# Binding a polar helical groove beside a proline-rich loop

How does a small protein hold on to a surface that is greasy in one corner, polar in the middle and charged at the edge? That was the problem posed by this target, a tetratricopeptide repeat protein from Actinomycetes, built from stacked pairs of helices. The binder was a nanobody, which reaches its target mainly through three loops, CDR1, CDR2 and CDR3. Both chains were numbered sequentially from their first residue.

Target sequence: TRSYLAYWRGQAGDAAGAAAAFEQLLTDRVRVQGEDHPDTLNTRSQLAYWRGQAGDAAGAAAAYEQLLTDQVRVQGEDHPDTLNTRSQLAYWRGQAGDAAGAAAAYEQLLPDQVRVQGEDHPHTLTTRRQLAYWREKARETPRA

Starting nanobody: EVQLVESGGGLVQAGGSLRLSCVASGIPISGHELAWYRQPPGNERDWVATIIGDETFYADSVKGRFTVSRDNAKNTLYLQMNSLEPEDTATYYCWDYMFGIWGQGTLVTVSS

Computed backbone of the complex, before any changes:
């Protein structure tokens, strides 16, 4: 219920409220279920997402980077949640102003998605579009 | 609480059919990206099929044999599995990408 209410708050346009609610839920899930429990990992993912939507793209990227390390250890490199976290990390790096870093991350992710999920998987298709987008953004905003 | 519950698994002969159901509670699934994955014994989870809105996507190994669909009124995702092969033996999981949750799985065993 608390996760549903936090989710709905974000969907209604209150990203900061959603982030705050998921932060509180995370504290409880770590205490009750532990750091490696799937519900706890999912809560970290939701928190990172809503922090980014609330305007903290760099914080979202940092949180997804930390989550990725744990998901690789707990769930493995090829797990759907791990691949999704790599996609989110790439996206938020781009939103934080690192278009070249976003493009490089999507470029590395794409062959793994093709190998694990196939060419026709919707997330593989999304990665192709995101790679094209961030490559173009990197050309438009050269690094200093 | 938010849950996905799979059902409809069981033992079936090669060439046979099964229909799996995934009932969602605590959230509506309308408009969500929903998927079926399967985990063969001793292996990783493999993508099977995805539905986003009315658009469907399938792994090469199941194209033409499996159909994913949803009934928003029943808040249920379905997987129709036809022409089953022993290689389809696995625990089948449903997944809601938008909310980030998995079901507990239902076992499908296809015997020769």
């Amino acid at each position: 219920t608390r996760s549903y209410l936090a989710y709905w708050r974000g969907q209604a346009g209150d990203a900061a409220g959603a982030a705050a609610a998921f932060e509180q839920l995370l504290t409880d899930r770590v205490r009750v279920q532990g750091e490696d429990h799937p519900d706890t990992l999912n809560t970290r993912s939701q928190l990172a997402y809503w922090r980014g939507q609330a305007g903290d793209a760099a914080g979202a990227a940092a949180a997804y980077e930390q989550l990725l390390t744990d998901q690789v250890r707990v769930q493995g490199e090829d797990h759907p949640d791990t691949l999704n976290t790599r996609s989110q990390l790439a996206y938020w790096r781009g939103q934080a102003g690192d278009a070249a870093g976003a493009a490089a991350a999507y470029e590395q992710l794409l062959p793994d998605q093709v190998r694990v999920q196939g060419e026709d998987h919707p997330h593989t298709l999304t990665t192709r579009r995101q790679l094209a987008y961030w490559r173009e953004k990197a050309r438009e905003t050269p690094r200093a | 609480e938010v849950q996905l519950v799979e059902s409809g698994g069981g033992l079936v002969q090669a060439g046979g059919s099964l229909r799996l159901s995934c009932v969602a509670s605590g959230i509506p699934i309308s408009g969500h990206e929903l998927a079926w994955y399967r985990q063969p014994p001793g292996n990783e989870r493999d993508w099977v099929a995805t539905i986003i809105g009315d658009e469907t996507f399938y792994a090469d190994s199941v194209k033409g044999r499996f159909t994913v669909s949803r009934d928003n009124a029943k808040n249920t995702l379905y997987l129709q599995m036809n022409s089953l092969e022993p290689e389809d033996t696995a625990t089948y999981y449903c997944w809601d990408y938008m909310f980030g949750i998995w079901g507990q799985g239902t076992l499908v065993t296809v015997s020769s």

The target's site had three neighborhoods. Tyr4, Tyr7 and Trp8 formed an aromatic patch. Asn42, Ser45, Gln46 and Asn84 lined a polar stretch of helix. Asp120, His121, Pro122, His123 and Leu125 made a mixed rim, part charged and part greasy. The nanobody set CDR1 near Tyr4 and His123, CDR2 against Pro122, and CDR3 across the helices. Its framework helped too, with Lys63 in a salt bridge to the target's Asp120.

Every pose and every ranking here was calculated; none was tested at the bench. Each mutant was compared with the parent, the best design up to that point.

## Pro122 and the polar helices

The first mutant was p.Ile52Pro/p.Gly100Leu. In CDR2, Ile52 lay against the target's Pro122; in CDR3, Gly100 made only light contact with Asn42 and Gln46. The mutant was a far poorer predicted binder, and the parent stayed. Pro52 kept only a trace of the Pro122 contact, while Leu100 gained a backbone hydrogen bond to Asn42. Elsewhere, Glu33 lost its packing against His123 and Tyr97 its packing against Asn84. Those losses may explain the drop, but the two mutations could not be separated.

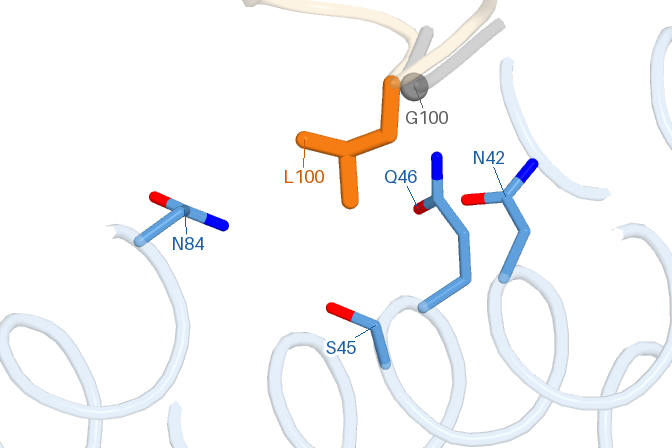
Close-up of p.Gly100Leu, with the old side chain in gray, the new one in orange and the target's Asn42, Ser45, Gln46 and Asn84 in blue. Each close-up shows one of several predicted models, with close polar atoms joined by dashes; some don't hold up in repeat predictions, and the text doesn't count them.

Next came p.Met98Asn, also in CDR3, where Met98 lightly touched Tyr7 and Gln46 on the target. Predicted affinity rose, and this mutant became the parent. Asn98 made the same light contacts, so the contacts alone did not explain the gain. A polar side chain may simply have suited this partly polar spot better than a greasy one.

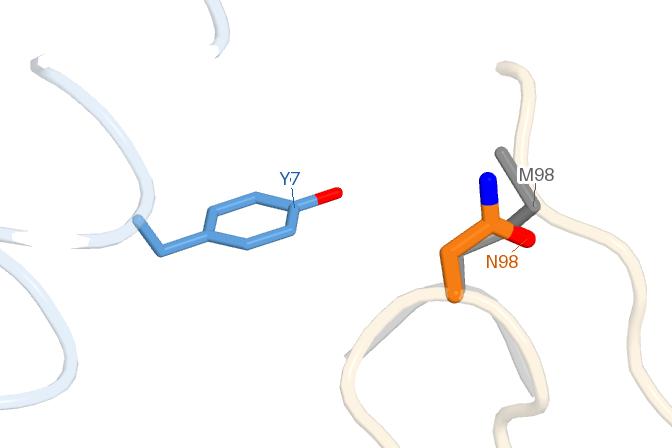
Close-up of p.Met98Asn beside the target's Tyr7.

## Around His123 and Tyr4

In CDR1, p.Gly26Trp/p.Glu33His was tried. Gly26 sat loosely by the target's Tyr4, whereas Glu33 packed against His123 and hydrogen-bonded to it. This mutant was expected to hurt binding badly, and the parent was kept. The model gave no reliable placement for either new residue. Losing the acidic partner of His123 was a plausible cause, though the bulky Trp26 came along with it.

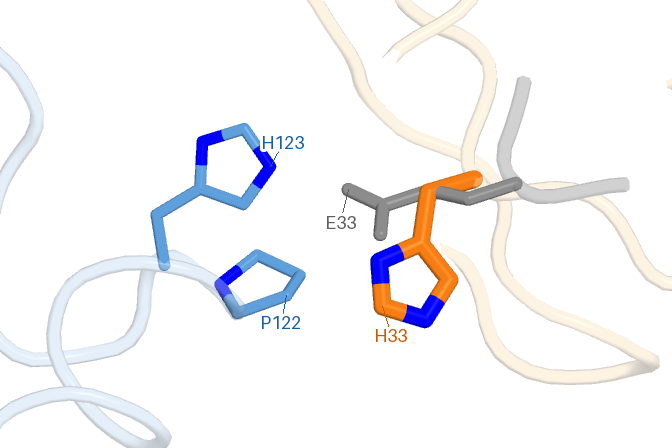
Close-up of p.Glu33His near the target's Pro122 and His123.

The mutant p.Gly100Asp returned to CDR3, to the glycine resting lightly by Asn42 and Gln46. On its own, this mutation was predicted to impair binding severely, so the parent did not change. Asp100 could not be placed with confidence. The target's Asp81 was nearby, and a second negative charge there was probably unwelcome.

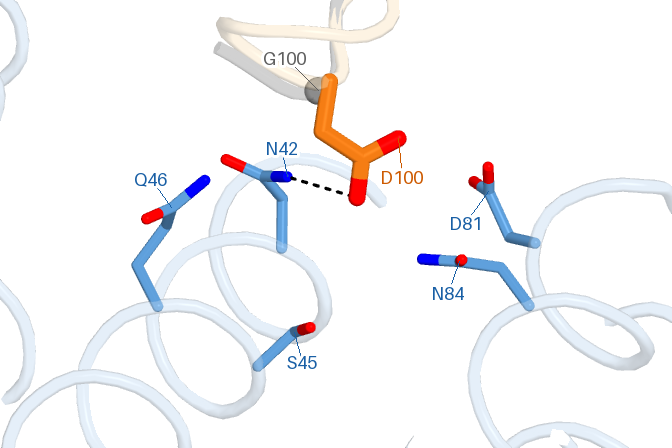
Close-up of p.Gly100Asp with the target's Asn42, Ser45, Gln46, Asp81 and Asn84.

Then p.Ile27Phe/p.Ile101Ser paired CDR1 with CDR3. Ile27 packed against the target's Tyr4, and Ile101 grazed Asn42. The mutant ranked lower, and the parent carried on. Phe27 still packed against Tyr4 and Ser101 still grazed Asn42, so the contacts offered no explanation, nor did they show which mutation mattered.

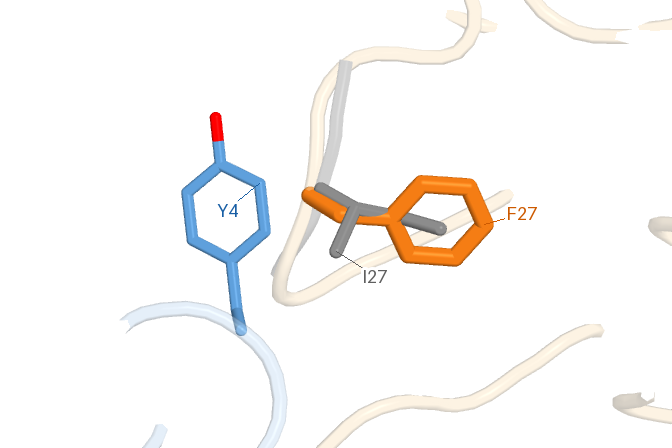
Close-up of p.Ile27Phe against the target's Tyr4.

## The greasy rim and its neighbors

What did the CDR2 residue Phe57 contribute? It packed against both Pro122 and Leu125 on the target, and p.Phe57Ser replaced it with something small and polar. Predicted affinity fell sharply, and the parent held its place. No trustworthy pose came back for Ser57. The likely reason was size and polarity: serine has no ring to cover that greasy pair.

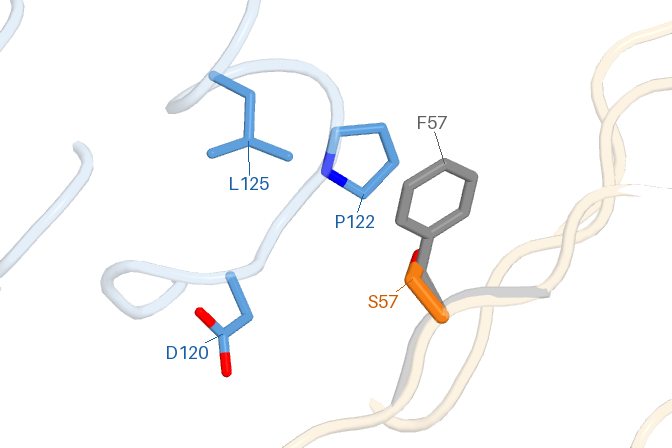
Close-up of p.Phe57Ser, laid onto the earlier design's pose, with the target's Asp120, Pro122 and Leu125.

The mutant p.Pro28Ile/p.Trp95Asp changed CDR1 and CDR3 together. Pro28 packed against the target's Trp8, and Trp95 against His123. It was a much poorer predicted binder, leaving the parent in place. Neither new side chain was confidently positioned. Trading a large aromatic for a small acid at 95 may have cost the most, but no single-mutation test settled it.

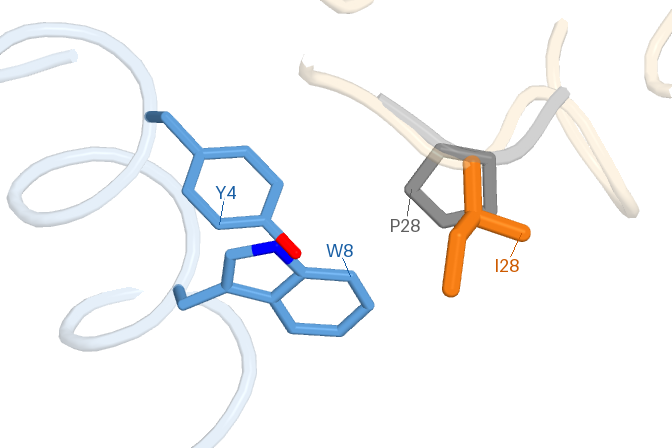
Close-up of p.Pro28Ile near the target's Tyr4 and Trp8.

With p.Pro28Trp/p.Phe57Trp, two tryptophans went in, one facing Trp8 from CDR1 and one facing Pro122 and Leu125 from CDR2. The mutant ranked far lower than the parent, which was retained. Both tryptophans lacked a dependable pose. Excess bulk was a reasonable suspicion, at either position or both.

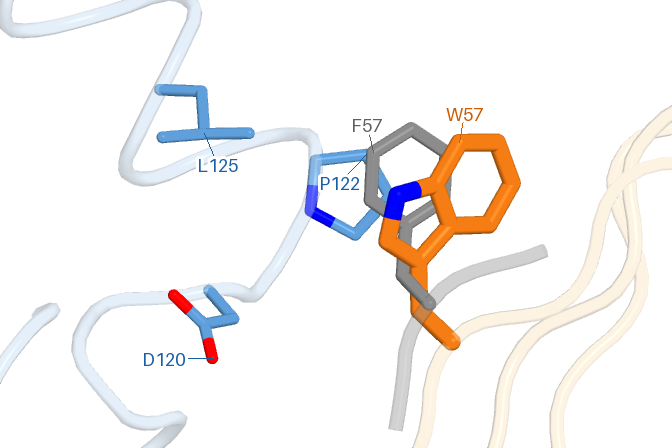
Close-up of p.Phe57Trp with the target's Asp120, Pro122 and Leu125.

## The tip of CDR3

Tyr97 in CDR3 hydrogen-bonded to the target's Asn84 and packed against both Asn84 and His123. The mutation p.Tyr97Ser removed its ring. That was expected to hurt a great deal, and the parent was unchanged. Ser97 kept only a faint touch on His123; it was probably too short to replace what the tyrosine had done.

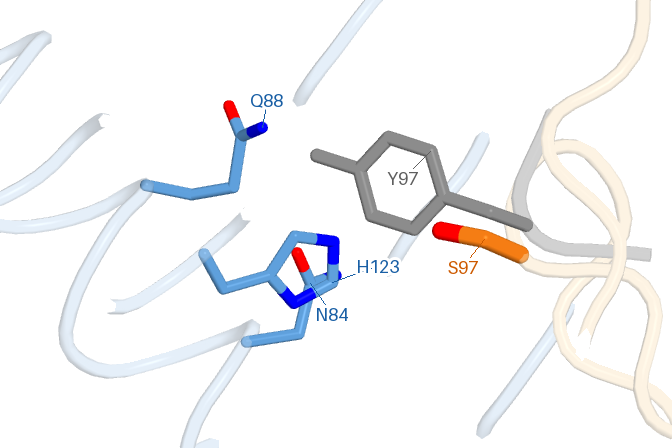
Close-up of p.Tyr97Ser near the target's Asn84, Gln88 and His123.

A longer side chain was placed at the same position in p.Tyr97Met/p.Gly100Asn, joined by a polar residue where Gly100 had lightly met Asn42 and Gln46. This mutant, too, was predicted to bind far worse, and the parent remained. Asn100 gained a hydrogen bond to the target's Asn42, but Met97 lost the one to Asn84 and only brushed His123. Methionine has length but no hydroxyl or ring, which may be why it failed to stand in for tyrosine.

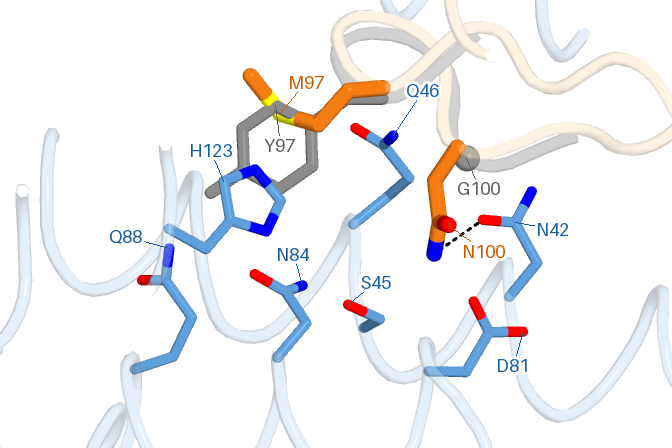
Close-up of p.Tyr97Met/p.Gly100Asn with the target's Asn42, Ser45, Gln46, Asp81, Asn84, Gln88 and His123.

In p.Trp95His/p.Gly100Arg, the packing of Trp95 against His123 was put at stake, along with the light contacts of Gly100. The mutant was a better predicted binder and became the new parent. His95 only skimmed the target's Asp81. Arg100 packed against Asn42 and Gln46, hydrogen-bonded to Ser45, and made a backbone hydrogen bond to Asn42. A long, polar, positively charged side chain plausibly suited this polar stretch, although His95 may have shared in the gain.

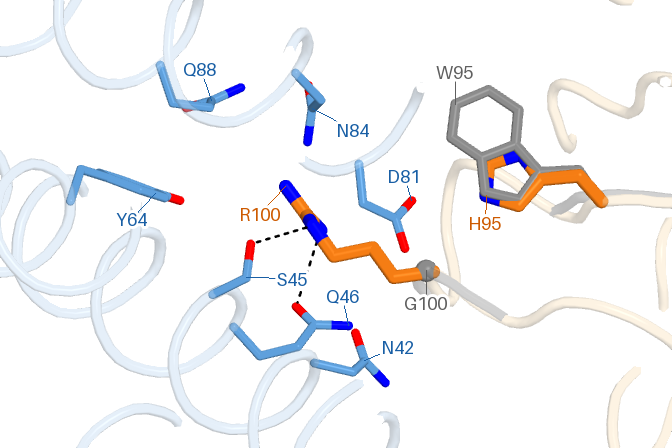
Close-up of p.Gly100Arg/p.Trp95His with the target's Asn42, Ser45, Gln46, Tyr64, Asp81, Asn84 and Gln88.

## CDR2 and CDR3 on the new parent

Tyr58 in CDR2 sat at the edge, lightly touching the target's Asp120, and p.Tyr58Phe removed only its hydroxyl. Predicted affinity was essentially unchanged, and the parent was kept. Phe58 made the same slight contact, which suggested that the hydroxyl had contributed little.

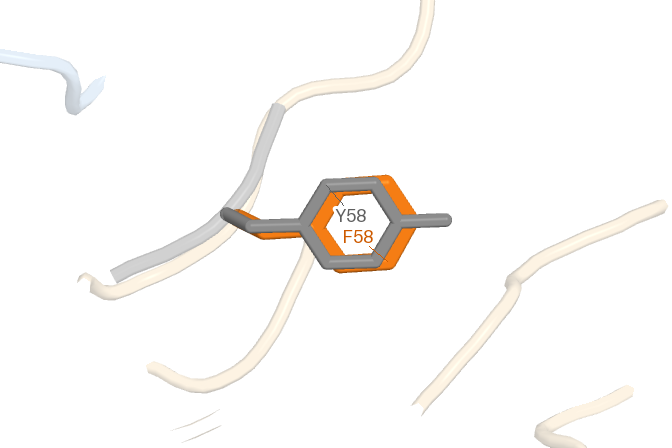
Close-up of p.Tyr58Phe, where no target residue is close enough to be drawn.

The mutant p.Asn98Leu/p.Arg100Ile made CDR3 greasier. Asn98 had light contacts with Tyr7 and Gln46, while Arg100 held Asn42, Ser45 and Gln46. It ranked lower, and the parent stood. Leu98 now packed against Tyr7 and gained a backbone hydrogen bond to Gln46, but Ile100 lost the contacts with Ser45 and Gln46. The lost polar grip probably outweighed the extra packing.

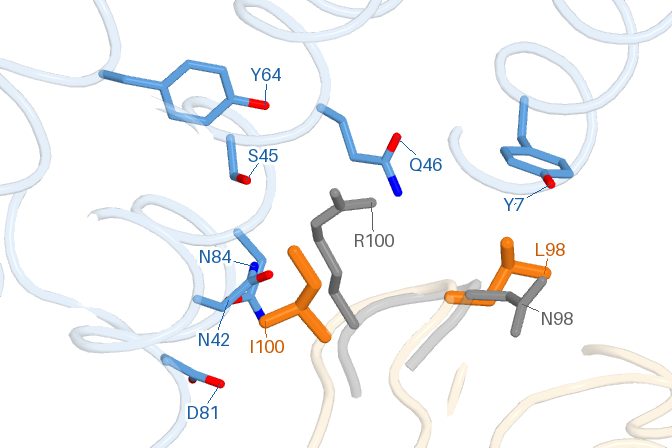
Close-up of p.Arg100Ile/p.Asn98Leu with the target's Tyr7, Asn42, Ser45, Gln46, Tyr64, Asp81 and Asn84.

Tryptophan returned at 57 in p.Phe57Trp/p.Asn98Ile, again replacing the ring over Pro122 and Leu125, while Asn98 gave way to a greasy residue by Tyr7. The mutant was a far poorer predicted binder, and the parent went forward. Trp57 kept Pro122 but lost Leu125; Ile98 packed against Tyr7 and gained a backbone hydrogen bond to Gln46, and Glu1 newly packed against Thr1 of the target. Trp57 may have been too large for its place, but the pairing left that open.

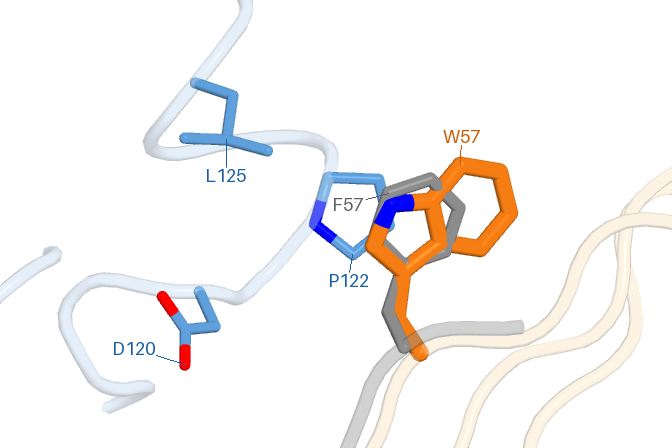
Close-up of p.Phe57Trp with the target's Asp120, Pro122 and Leu125.

The gentler swap p.Phe57Tyr kept a ring of similar size over Pro122 and Leu125. It ranked level with the parent, which was retained. Tyr57 still packed against Pro122, though not Leu125. Keeping a single aromatic ring seemed to be enough.

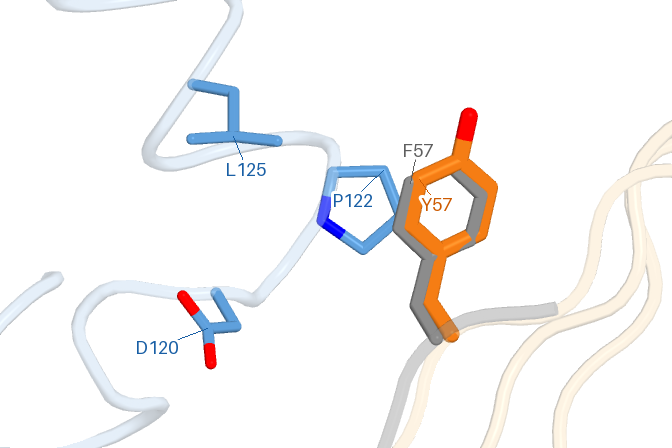
Close-up of p.Phe57Tyr with the target's Asp120, Pro122 and Leu125.

In p.Asn98Trp/p.Phe99Asn, the lightly placed Asn98 became large, and Phe99, packed against the target's Ser3, Tyr4 and Tyr7, became polar. This was predicted to impair binding, and the parent stayed. Trp98 packed against Tyr7 and gained a backbone hydrogen bond to Gln46, but Asn99 only grazed Tyr7 and Gln46. The loss of an aromatic from the aromatic patch was the likelier cause.

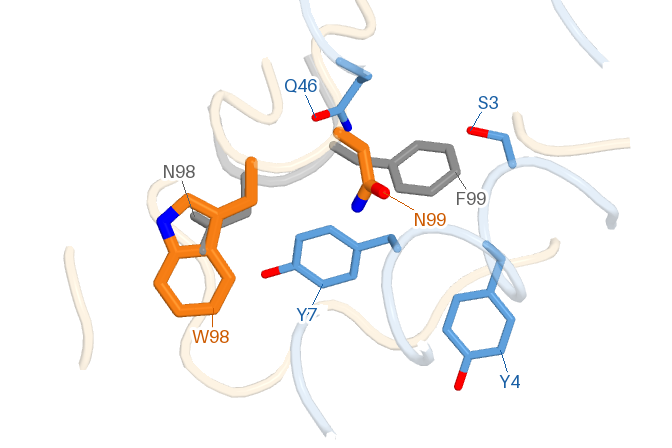
Close-up of p.Phe99Asn/p.Asn98Trp with the target's Ser3, Tyr4, Tyr7 and Gln46.

The mutant p.Thr50Lys/p.Phe57Glu put two charges into CDR2, where Thr50 packed against Pro122 and Phe57 against Pro122 and Leu125. Predicted affinity dropped steeply, and the parent was kept. Neither charged residue had a reliable pose. Charge was probably a poor match for the greasy Pro122 and Leu125.

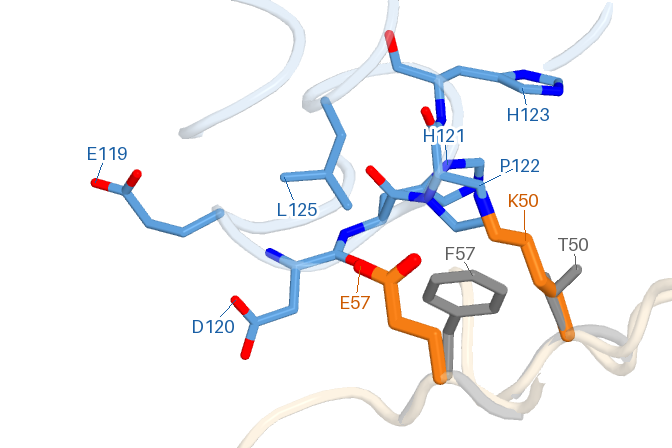
Close-up of p.Phe57Glu/p.Thr50Lys, laid onto the earlier design's pose, with the target's Glu119, Asp120, His121, Pro122, His123 and Leu125.

## The complex as a whole

The best design overall therefore carried p.Trp95His/p.Met98Asn/p.Gly100Arg, and it was a far better predicted binder than the starting nanobody.

Final nanobody: EVQLVESGGGLVQAGGSLRLSCVASGIPISGHELAWYRQPPGNERDWVATIIGDETFYADSVKGRFTVSRDNAKNTLYLQMNSLEPEDTATYYCHDYNFRIWGQGTLVTVSS

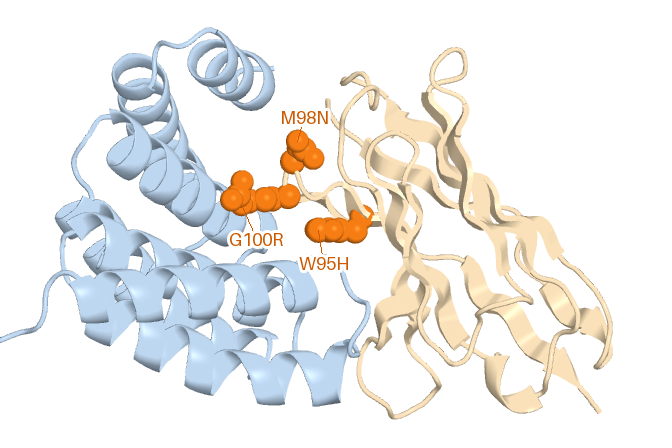
The whole final complex, with the target in pale blue, the binder in pale orange and the side chains that differ from the start as orange spheres.

## What this target wants from a binder

The predictions favored a nanobody that matched each neighborhood in kind. Over the target's Pro122 and Leu125, position 57 needed a single aromatic ring: Phe and Tyr ranked alike, Ser alone was far worse, and Trp and Glu did badly in mutants that also changed another residue. Facing Asn84 and His123, Tyr97 was best left alone, since Ser by itself cost a great deal and Met did no better in company.

Along Asn42, Ser45 and Gln46, position 100 favored a long, positively charged arginine, with the caveat that it arrived together with His95. Asp there was clearly to be avoided; Leu, Asn and Ile appeared only in losing pairs. At position 98, Asn beat Met outright, and the greasy Leu, Ile and Trp never helped, though each had a partner mutation.

Other advice is more tentative. The predictions favored keeping Phe99 on the aromatic patch, Glu33 beside His123, and Thr50 and Ile52 against Pro122, but none of these was tested alone. The broader lesson is that extra contacts did not guarantee a better ranking: several mutants gained a hydrogen bond or new packing and still ranked lower.